# Refining an antibody Fv against thioredoxin, swap by swap

The target is thioredoxin, from Bacillota: MSELIQEIIGEEEFNNALSGDMPVVVDFWATWCGPCRMQAPILEEFAKEAQGKAKVVKVDVDENEAIAAKYNIMSIPTLMVFKNGESAEKSVGLTSAAKLSEMVLKHV

The starting binder is an antibody Fv, with its heavy-chain variable domain (HC) first, its light-chain variable domain (LC) second, and each chain numbered sequentially: VH: QVQLVQSGAEVKKPGSSVKVSCKASGGTYKAYIISWVRQAPGQGLEWMGSINNYNGITNYAQKFQGRVTITADESTSTAYMELSSLRSEDTAVYYCARVHIGRFEHWGQGTLVTVSS VL: DIQMTQSPSSVSASVGDRVTITCRASQGVDFLLNWYQQKPGKAPKLLIYAAGFLYSGVPSRFSGSGSGTDFTLTISSLQPEDFATYYCQQYQEGTTFGQGTKVEIK

Predicted structure:
């Protein structure tokens, strides 16, 4: 329940979250995913450090089946970086803080 | 909820082709990844391929590459699987299934295809 | 391709028995393994996803466990409607099913 990380409900909210100039980190996850729980603290720490530079959102794939299909999400966790509404980076599986920072800094 | 209704049983001769349909209802068709799985008599389940209805991208099992074509028609919410150059060992029940993150959650009733001379 | 091998190929059991079915992957699939039940003449039904989670409507006598390469499906007290064939399925890399385990009445 981080105030820095928006939980997405539906395609309209997702598309609105992707608007603007900042890169957007999207965490595709589900409640049954053990590694997603390990990803969460990494994402929260990143969100604190990236305020004003990158936006962070979460997409529960069970609550957002259309979004998960659109981006061909086949396993979780999956982190994606969007820039100007377009997919720019993708990392499948548990993503380290260093890799997450590297992916996002390319598009700041 | 999500329902998948397949076309009826077919009897085919060796060397011919078969095209099986899978009509989806319930939910949003674009949210569906549709896979095709077959089962020969007394045998296990064999994945053939899939189509992502959102973007039209297909994937095929190596065994069927070159013989199977999977398509979709959004206007009718129907996916199709066509298998060419049929042989007797292609006799099987052919299932379509809606897939979500690797889970085959909803299955069609199956279509028996019999290949005989 | 990741090969999935189930044991045993078949089991004869009585109502009330505890039944255990195993599934071994030729390489690691983490937790990305599902279990299905199929009765003769019917399509498969999803039972367990992500190694150990019950799909909606599945009785609690079914449970799944394991990770990596070794997985187990357990039926704690076999019921008449549980006589069926059971399949494991991995989705770490593509999709492959195990060859199936038939649970028959003794």
């Amino acid at each position: 329940m981080s105030e820095l990380i928006q939980e997405i409900i539906g395609e309209e909210e997702f598309n609105n979250a992707l608007s603007g100039d900042m890169p957007v980190v999207v965490d595709f996850w589900a409640t049954w995913c053990g590694p997603c729980r390990m990803q969460a603290p990494i994402l929260e720490e990143f969100a604190k450090e990236a305020q004003g530079k990158a936006k962070v959102v979460k997409v529960d794939v069970d609550e957002n089946e259309a979004i998960a299909a659109k981006y061909n999400i086949m396993s979780i966790p999956t982190l994606m970086v969007f820039k100007n509404g377009e997919s720019a980076e993708k990392s499948v599986g548990l993503t380290s803080a260093a890799k997450l920072s590297e992916m996002v800094l390319k598009h700041v | 909820q999500v329902q998948l209704v397949q076309s009826g049983a077919e009897v085919k001769k060796p060397g011919s082709s078969v095209k099986v349909s899978c009509k989806a209802s319930g939910g949003t068709y674009k949210a569906y990844i549709i896979s095709w799985v077959r089962q020969a008599p007394g045998q296990g389940l064999e994945w053939m391929g899939s189509i992502n209805n959102y973007n039209g991208i297909t994937n095929y099992a190596q065994k069927f590459q070159g013989r199977v074509t999977i398509t979709a028609d959004e206007s009718t919410s129907t996916a199709y699987m066509e298998l060419s150059s049929l042989r007797s060992e292609d006799t099987a029940v052919y299932y379509c299934a809606r897939v979500h993150i690797g889970r085959f959650e909803h299955w069609g009733q199956g279509t028996l295809v019999t290949v005989s001379s | 391709d990741i090969q999935m091998t189930q044991s045993p190929s078949s089991v004869s059991a009585s109502v009330g028995d505890r039944v255990t079915i195993t599934c071994r992957a030729s390489q690691g699939v983490d937790f990305l393994l599902n279990w299905y039940q199929q009765k003769p003449g019917k399509a498969p039904k999803l039972l367990i996803y992500a190694a150990g989670f019950l799909y909606s409507g599945v009785p609690s006598r079914f449970s799944g466990s394991g990770s990596g390469t070794d997985f187990t499906l357990t039926i704690s007290s076999l019921q008449p409607e549980d006589f069926a064939t059971y399949y494991c399925q991995q989705y770490q890399e593509g999709t492959t099913f195990g060859q199936g385990t038939k649970v028959e009445i003794k």

Every structure and every effect on binding described here was computed by a structure prediction model and its scoring of the interface; nothing was measured.

## Round 1: HC Ile33→Leu with LC Phe31→Leu

HC Ile33, in CDR-H1, only grazes the target's Asn72 and Met74. LC Phe31, in CDR-L1, lies against the target's Trp32, Cys33 and Pro35, part of thioredoxin's active-site motif. Both become Leu.

With the two swaps in place, the target is predicted to be engaged worse than by the starting design, which stays the reference. HC Leu33 now rests firmly on Met74, but LC Leu31 has no steady contact. Losing the aromatic ring beside Trp32 probably hurts, though the pair was tested together.

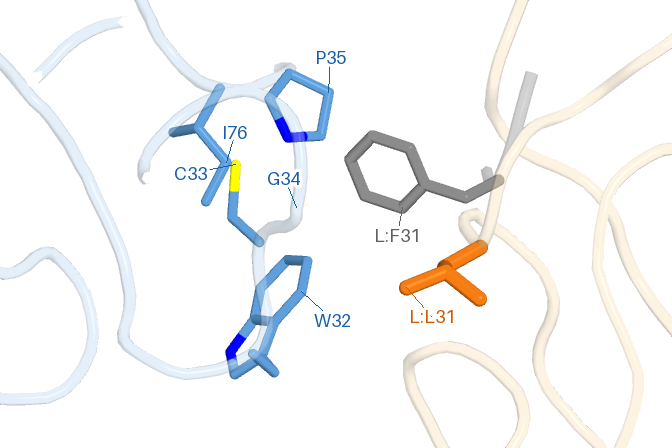
Close-up of LC Phe31→Leu near target residues Trp32, Cys33, Gly34, Pro35 and Ile76, with the old side chain in gray, the new one in orange and the target's residues in blue. Each close-up shows one of several predicted models, with close polar atoms joined by dashes; the description keeps to bonds found in a majority of the models.

## Round 2: HC Ile101→Arg with LC Phe31→Leu

HC Ile101, in CDR-H3, nestles against Trp32, Val61 and Ile73 of the target. It becomes Arg, while LC Phe31, with its contacts to Trp32, Cys33 and Pro35, again becomes Leu.

This pair, within the binding region of the binder, is predicted to disfavor binding strongly, and the reference stands. The model offers no reliable placement for the variant, so its new contacts can't be read. A charged side chain is likely a poor match for a hydrophobic patch, but Leu31 may carry some of the loss.

## Round 3: HC Lys30→Glu with HC Tyr54→Val

HC Lys30, in CDR-H1, has no steady contact with the target. HC Tyr54, in CDR-H2, lies against the target's Lys70. The first becomes Glu and the second Val.

The double variant behaves, by prediction, as a binder equivalent to the reference, which is kept. Neither new side chain makes a steady contact. Elsewhere, HC Tyr29 gains a hydrogen bond to Glu65 and packs against it, while HC Arg98 gives up its salt bridge with that same residue. These shifts may roughly cancel.

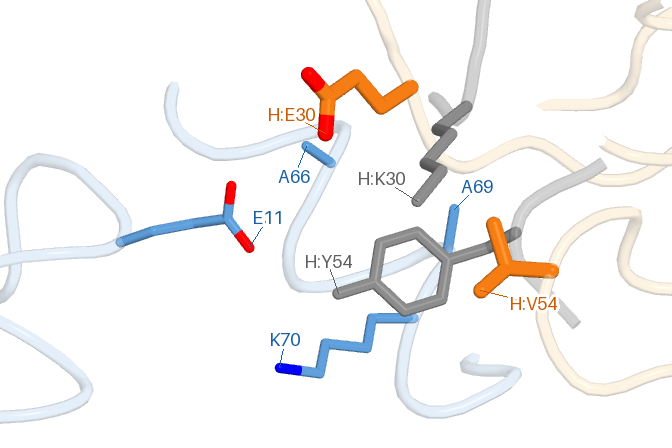
HC Tyr54→Val and HC Lys30→Glu near target residues Glu11, Ala66, Ala69 and Lys70.

## Round 4: LC Phe31→Tyr

LC Phe31 still covers Trp32, Cys33 and Pro35. This swap keeps the ring and adds a hydroxyl.

After LC Phe31→Tyr, the binder is predicted to hold on to the target more tightly than the reference does, so Tyr31 is carried forward. Its side chain now hydrogen-bonds to the backbone of Ile76, and neighboring LC Leu32 settles on Ser75. The steady packing of residue 31 is not seen in this model. The likely gain is the polar contact, which Phe cannot make.

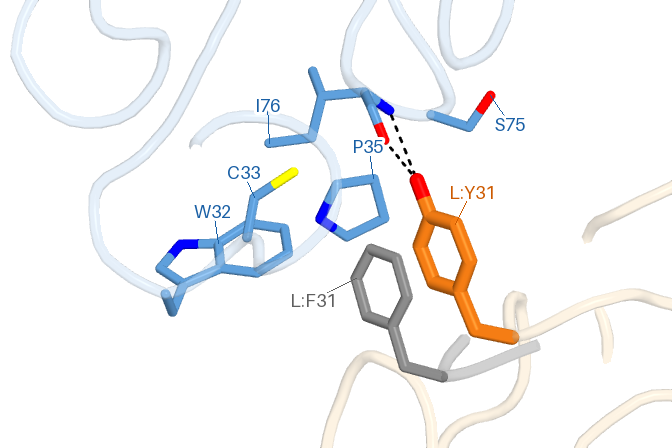
LC Phe31→Tyr near target residues Trp32, Cys33, Pro35, Ser75 and Ile76.

## Round 5: HC Tyr29→Ser

HC Tyr29 sits in CDR-H1 and, in the current reference, makes no steady contact with the target. A large aromatic side chain gives way to a small polar one.

If you make this swap in the binder, predicted binding to the target goes up, and Ser29 joins the reference. Ser29 lies against Ala66. Yet HC Ile33 leaves Ala69, HC Tyr54 loses a hydrogen bond to Glu11, and HC Arg98 loses its salt bridge with Glu65. More is lost than gained, so the contacts don't explain the improvement.

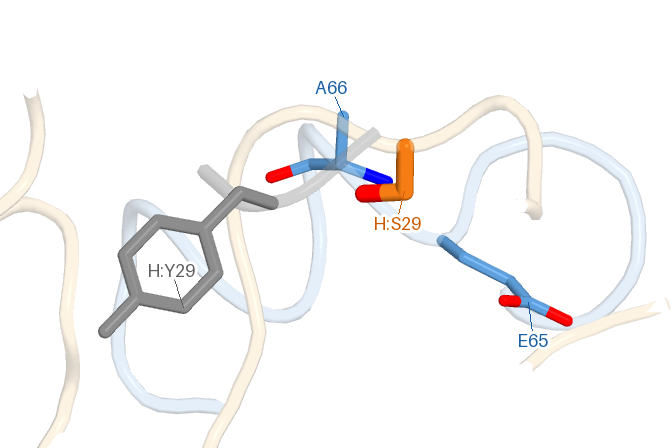
HC Tyr29→Ser, with the old binder laid onto the new pose, near target residues Glu65 and Ala66.

## Round 6: HC Ala31→Phe with LC Tyr31→Glu

HC Ala31, in CDR-H1, rests on Lys70. LC Tyr31 lies against Trp32 and Pro35, and its side chain hydrogen-bonds to the backbone of Ile76. The heavy chain gains a bulky ring here, and the light chain trades one for a negative charge.

With both swaps in place, the target is predicted to be engaged worse than by the reference, which doesn't change. HC Phe31 merely skims Ala69, and LC Glu31 hydrogen-bonds to the backbone of Gly34. HC Arg98 regains its salt bridge with Glu65, HC Ile101 reaches Ile76, and HC Glu105 is no longer close to the like-charged Glu65. Those gains don't rescue the variant, perhaps because the light chain has lost its aromatic cover over Trp32.

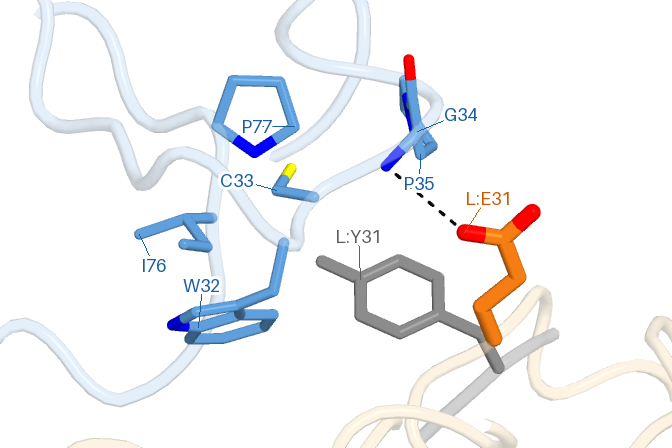
LC Tyr31→Glu near target residues Trp32, Cys33, Gly34, Pro35, Ile76 and Pro77.

## Round 7: HC Lys30→Asp with HC Tyr32→Arg and HC Glu105→Arg

HC Lys30 touches nothing steadily, and HC Tyr32, also in CDR-H1, just brushes Ala69. HC Glu105, in CDR-H3, sits near the target's Glu65, negative beside negative. They become Asp, Arg and Arg.

The triple swap, within the binding region of the binder, is predicted to favor binding to the target, and all three residues enter the reference. Arg32 and Arg105 both form salt bridges with Glu65, and Arg32 also lies along Ala66 and Ala69. HC Ile33 and HC Tyr54 move onto Ala69, Ser29 leaves Ala66, and Asp30 stays without a contact. Replacing repulsion with attraction at Glu65 is the likely benefit, though no single swap can be credited.

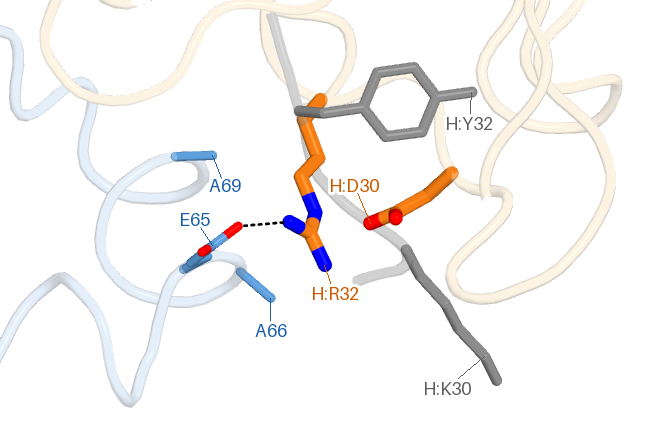
HC Tyr32→Arg and HC Lys30→Asp near target residues Glu65, Ala66 and Ala69.

## Round 8: HC Ile101→Leu

HC Ile101 is still set against Trp32, Val61 and Ile73. Leu is just as hydrophobic and the same size, but branches differently.

The variant behaves, by prediction, as a badly compromised binder, and Ile101 remains in the reference. Leu101 keeps Trp32 and Val61 and exchanges Ile73 for Ile76. That modest reshuffle doesn't account for so large a drop.

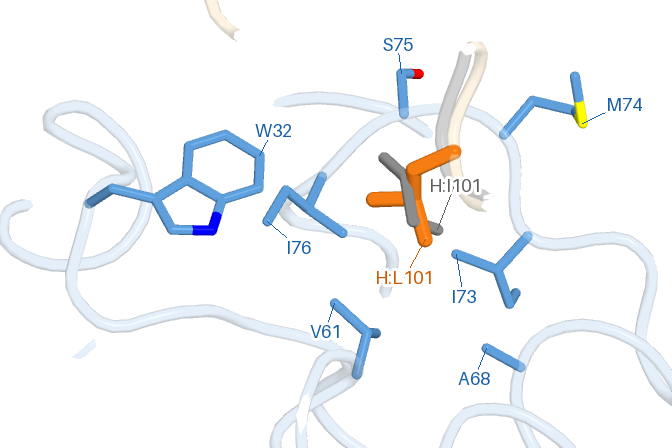
HC Ile101→Leu near target residues Trp32, Val61, Ala68, Ile73, Met74, Ser75 and Ile76.

## Round 9: HC Asn52→Asp with LC Phe53→Tyr

HC Asn52, in CDR-H2, uses its side chain to hydrogen-bond to the backbone of Ala69 and to Asn72. LC Phe53, in CDR-L2, lies on Trp32. The first swap turns a neutral amide into a negative charge; the second adds a hydroxyl to a ring.

After these swaps, the binder is predicted to hold on to the target far more loosely than the reference does, so neither is kept. No trustworthy pose emerges, and the new contacts stay unknown. The charge at position 52 may upset the hydrogen bonds there, but the Tyr can't be ruled out as a cause.

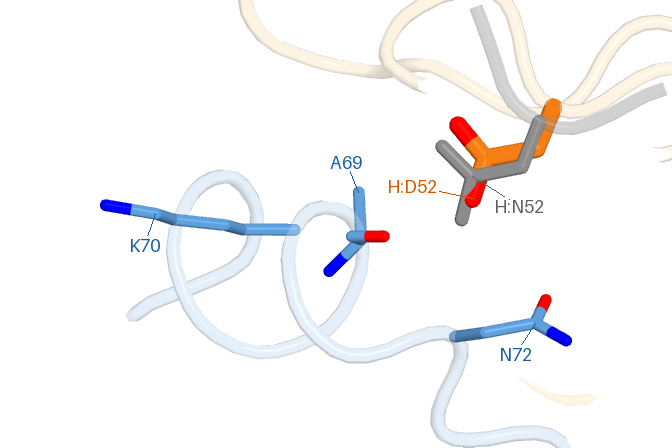
HC Asn52→Asp near target residues Ala69, Lys70 and Asn72.

## Round 10: LC Gly52→Ser with LC Tyr91→Trp

LC Gly52, in CDR-L2, has no steady contact. LC Tyr91, in CDR-L3, only skims Trp32 and Met74. Gly becomes Ser, and Tyr becomes the larger Trp.

If you make both swaps in this binder, predicted binding to the target goes up, and both are carried forward. Trp91 now sits firmly against Trp32 and Ser75, and HC Arg103 also comes to rest on Trp32. Ser52 still touches nothing. The broader aromatic surface of Trp91 is the likelier source of the gain, but this round doesn't isolate it.

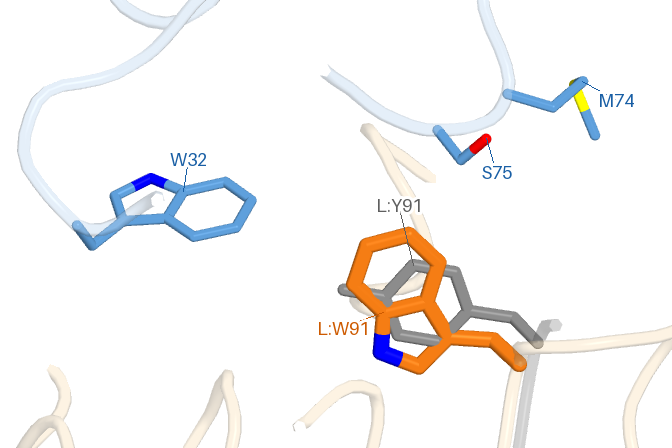
LC Tyr91→Trp near target residues Trp32, Met74 and Ser75.

## Round 11: LC Trp91→Met

LC Trp91, alone this time, goes from its place against Trp32 and Ser75 to Met, which is hydrophobic and flexible but not aromatic.

With Met91 in place, the target is predicted to be engaged far worse than by the reference, and Trp91 stays. Met91 only grazes the same two residues, and HC Arg32 loses its salt bridge with Glu65. Met probably offers too little surface to replace the indole.

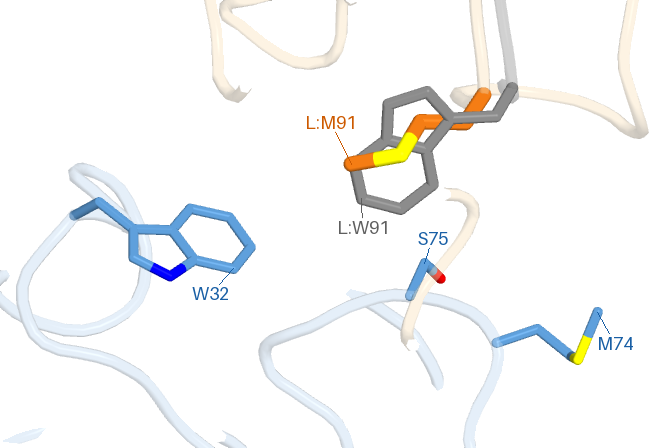
LC Trp91→Met near target residues Trp32, Met74 and Ser75.

## Round 12: HC Ile57→Thr with LC Tyr31→Arg

HC Ile57, in CDR-H2, lightly touches Asn72. LC Tyr31 covers Trp32, Cys33 and Pro35, and its side chain hydrogen-bonds to the backbone of Ile76. They become Thr and Arg.

The pair, within the binding region of the binder, is predicted to disfavor binding by a wide margin; the reference is unchanged. Thr57 touches Asn72 as lightly as Ile did, whereas Arg31 finds no steady partner. The lost aromatic contacts are the likelier cause, though Thr57 may contribute.

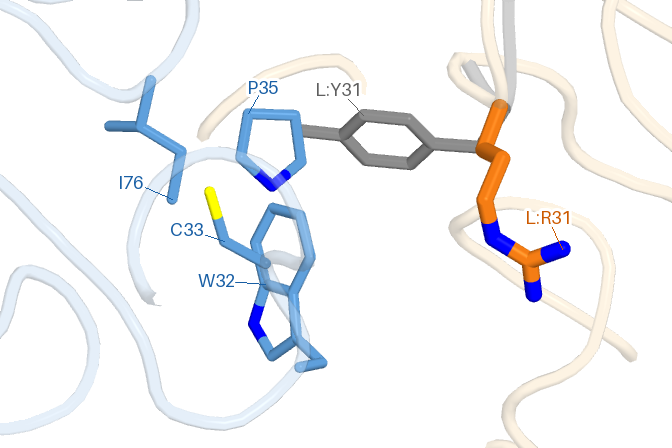
LC Tyr31→Arg near target residues Trp32, Cys33, Pro35 and Ile76.

## Round 13: LC Tyr31→Phe

The same LC Tyr31, with the same packing and hydrogen bond, now loses only its hydroxyl.

This variant behaves, by prediction, as a binder equivalent to the reference, and Tyr31 is retained. Phe31 keeps Trp32, Cys33 and Pro35 and gives up the bond to Ile76. In this version of the binder, the ring seems to matter more than the hydroxyl.

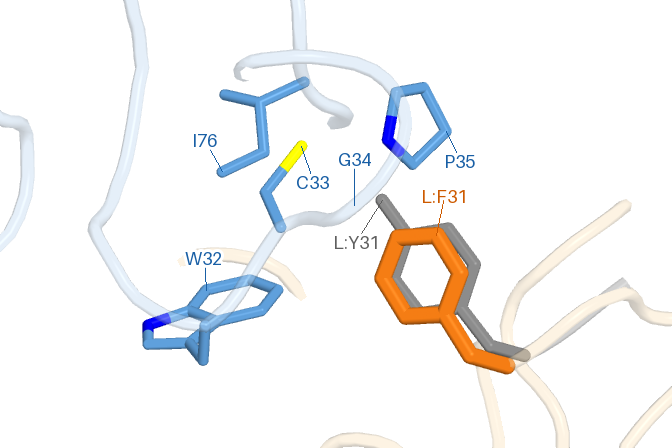
LC Tyr31→Phe near target residues Trp32, Cys33, Gly34, Pro35 and Ile76.

## Round 14: HC Tyr54→Trp with HC Arg103→Tyr

HC Tyr54 lies against Ala69 and Lys70. HC Arg103, in CDR-H3, rests on Trp32 and forms a salt bridge with Asp62. One ring grows larger, and a positive charge becomes a neutral ring.

After the two swaps, the binder is predicted to hold on to the target much more loosely than the reference does, and neither is adopted. Trp54 keeps Lys70 but not Ala69, and Tyr103 only skims Trp32 and Asp62. HC Arg98 picks up a salt bridge with Glu65 as HC Arg32 drops its own, and LC Trp91 leaves Ser75. Losing the charge pair with Asp62 probably costs the most, but Trp54 may share the blame.

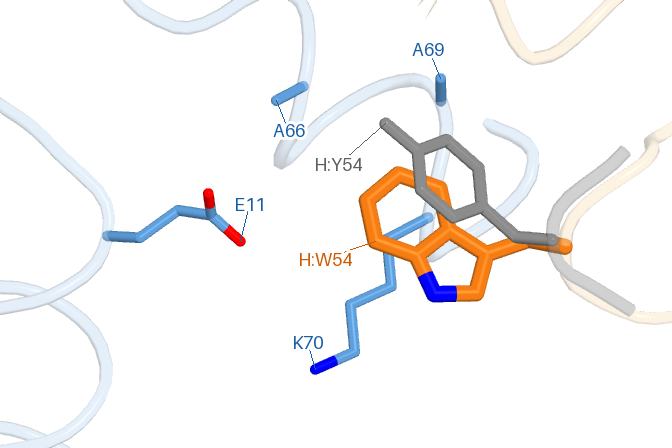
HC Tyr54→Trp near target residues Glu11, Ala66, Ala69 and Lys70.

## Round 15: LC Tyr31→Val

LC Tyr31, again in contact with Trp32, Cys33, Pro35 and the backbone of Ile76, becomes a small, branched hydrophobic residue.

If you make this swap in the binder, predicted binding to the target goes down sharply, and Tyr31 stays in the reference. Val31 makes no steady contact, and LC Trp91 slips off Ser75. Val is likely too small to cover what the ring covered.

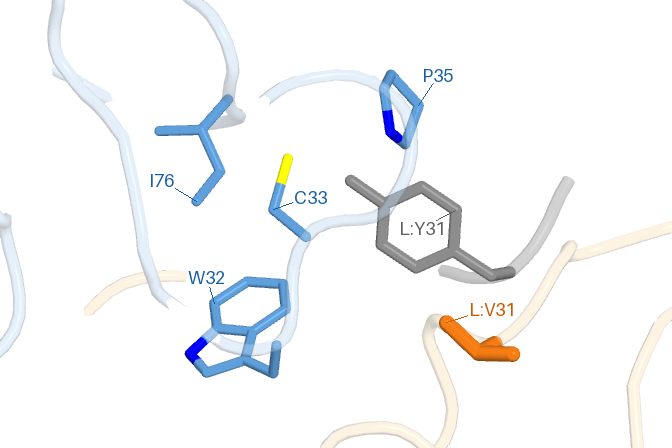
LC Tyr31→Val near target residues Trp32, Cys33, Pro35 and Ile76.

## Round 16: HC Arg32→Tyr with HC Val99→Leu

HC Arg32 forms a salt bridge with Glu65 and lies along Glu65, Ala66 and Ala69. HC Val99, in CDR-H3, has no steady contact. Position 32 returns to its original Tyr, and Val99 becomes the slightly larger Leu.

With both swaps in place, the target is predicted to be engaged better than by the reference, and both are carried forward. Tyr32 only skims Ala69, and Leu99 lightly meets Met74. HC Asp30 now forms a salt bridge with Lys70, despite sitting near the like-charged Glu11, and HC Ala31 rests on Lys70. HC Ile33 and HC Tyr54 leave Ala69. The new charge pair at Lys70 may make up for the one lost at Glu65, but which swap matters remains open.

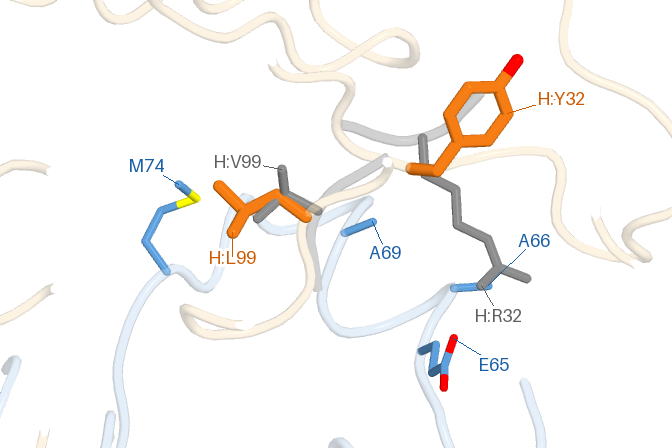
HC Arg32→Tyr and HC Val99→Leu near target residues Glu65, Ala66, Ala69 and Met74.

## Round 17: HC Tyr32→His with HC Ile101→Pro and LC Tyr31→Glu

HC Tyr32 skims Ala69. HC Ile101 now reaches Trp32, Val61, Ile73, Met74 and Ile76, and LC Tyr31 covers Trp32, Cys33 and Pro35. They become His, Pro and Glu.

The triple swap, within the binding region of the binder, is predicted to disfavor binding heavily, and the reference holds. His32 skims Ala69 as Tyr did. Pro101 keeps only Val61 and Ile73, and LC Glu31 forms a salt bridge with the target's Arg37. HC Asp30 loses its bridge to Lys70 and is no longer near Glu11. HC Ile33 trades Met74 for Asn72, HC Leu99 settles on Met74, and HC Gly102 forms a backbone-to-backbone hydrogen bond with Met74. The loss of hydrophobic contact with Trp32 from both chains likely outweighs these gains.

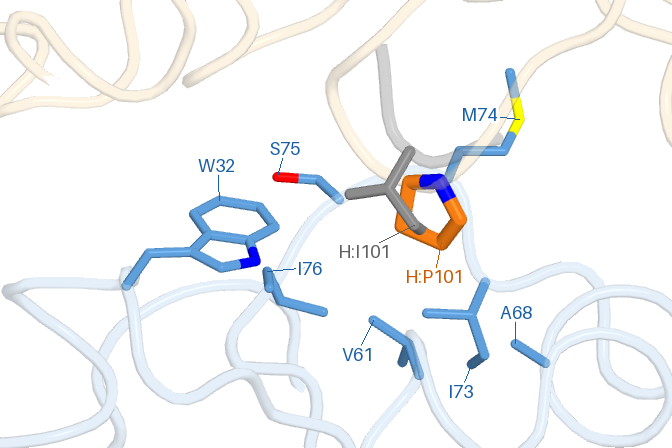
HC Ile101→Pro near target residues Trp32, Val61, Ala68, Ile73, Met74, Ser75 and Ile76.

## Round 18: HC Ile101→Leu with HC Arg105→Lys

HC Ile101 has the same five partners as before, and HC Arg105 holds a salt bridge with Glu65. Leu is tried again at 101, this time alongside Lys at 105.

The double variant behaves, by prediction, as a binder equivalent to the reference, which is kept. Leu101 touches Trp32, Val61, Met74, Ser75 and Ile76, and Lys105 preserves the salt bridge, as its positive charge would suggest. LC Trp91 leaves Ser75. Leu101 came with a large loss in Round 8, so its effect appears to depend on the surrounding design.

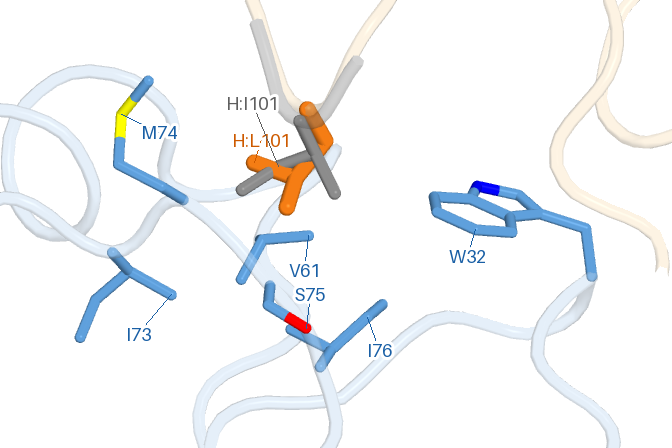
HC Ile101→Leu near target residues Trp32, Val61, Ile73, Met74, Ser75 and Ile76.

## The final design

The best design overall is the one from Round 16, predicted to bind far better than the start. It differs by HC Tyr29→Ser, Lys30→Asp, Val99→Leu and Glu105→Arg, and by LC Phe31→Tyr, Gly52→Ser and Tyr91→Trp: VH: QVQLVQSGAEVKKPGSSVKVSCKASGGTSDAYIISWVRQAPGQGLEWMGSINNYNGITNYAQKFQGRVTITADESTSTAYMELSSLRSEDTAVYYCARLHIGRFRHWGQGTLVTVSS VL: DIQMTQSPSSVSASVGDRVTITCRASQGVDYLLNWYQQKPGKAPKLLIYAASFLYSGVPSRFSGSGSGTDFTLTISSLQPEDFATYYCQQWQEGTTFGQGTKVEIK

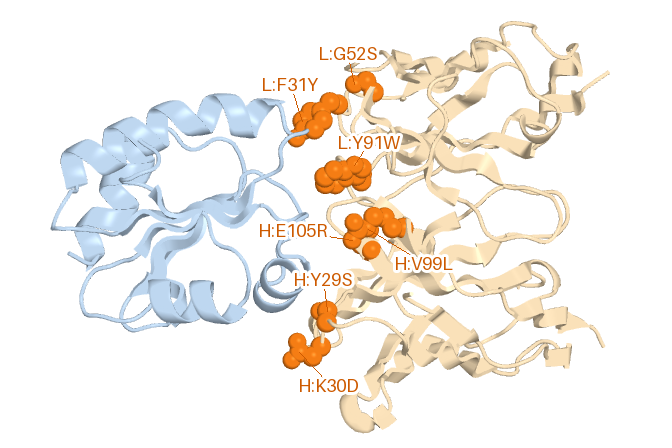
The whole final complex, with the target in pale blue, the binder in pale orange, and the side chains that differ from the start as orange spheres.

## What this target wants from a binder

The predictions favor a binder that surrounds the target's Trp32 with hydrophobic and aromatic side chains. LC position 31 is the clearest case: Tyr and Phe both serve, Val alone costs a great deal, and Leu, Arg and Glu appear only in variants that lose. LC position 91 favors Trp, and Met is a poor substitute. LC Tyr49, Ala50 and Phe53 complete the light chain's side of this patch.

From the heavy chain, position 101 needs a hydrophobic residue that reaches Trp32 and Val61. Ile is the safest choice, Leu depends on context, and Arg and Pro occur only in combinations that fail badly.

Around this core, charge should complement the target. A positive residue at HC 105 suits Glu65, where Arg and Lys both keep the salt bridge, while the original Glu sat beside a like charge. HC Arg103 pairs with Asp62, and its loss came with a steep drop, though Trp54 was changed in the same round. HC Asp30 can pair with Lys70, but Glu11 is close by. HC Asn52 is best left alone, since its side chain bonds to Ala69 and Asn72 and the one variant with Asp there did very badly, with LC Phe53 altered too.

At the edge, more contact is not always better. HC Tyr29→Ser helps without a clear structural reason, and HC Tyr32 sits in the best design even though Arg32 touched more of the target. What to avoid, above all, is putting charge or a small side chain where the binder should be covering Trp32.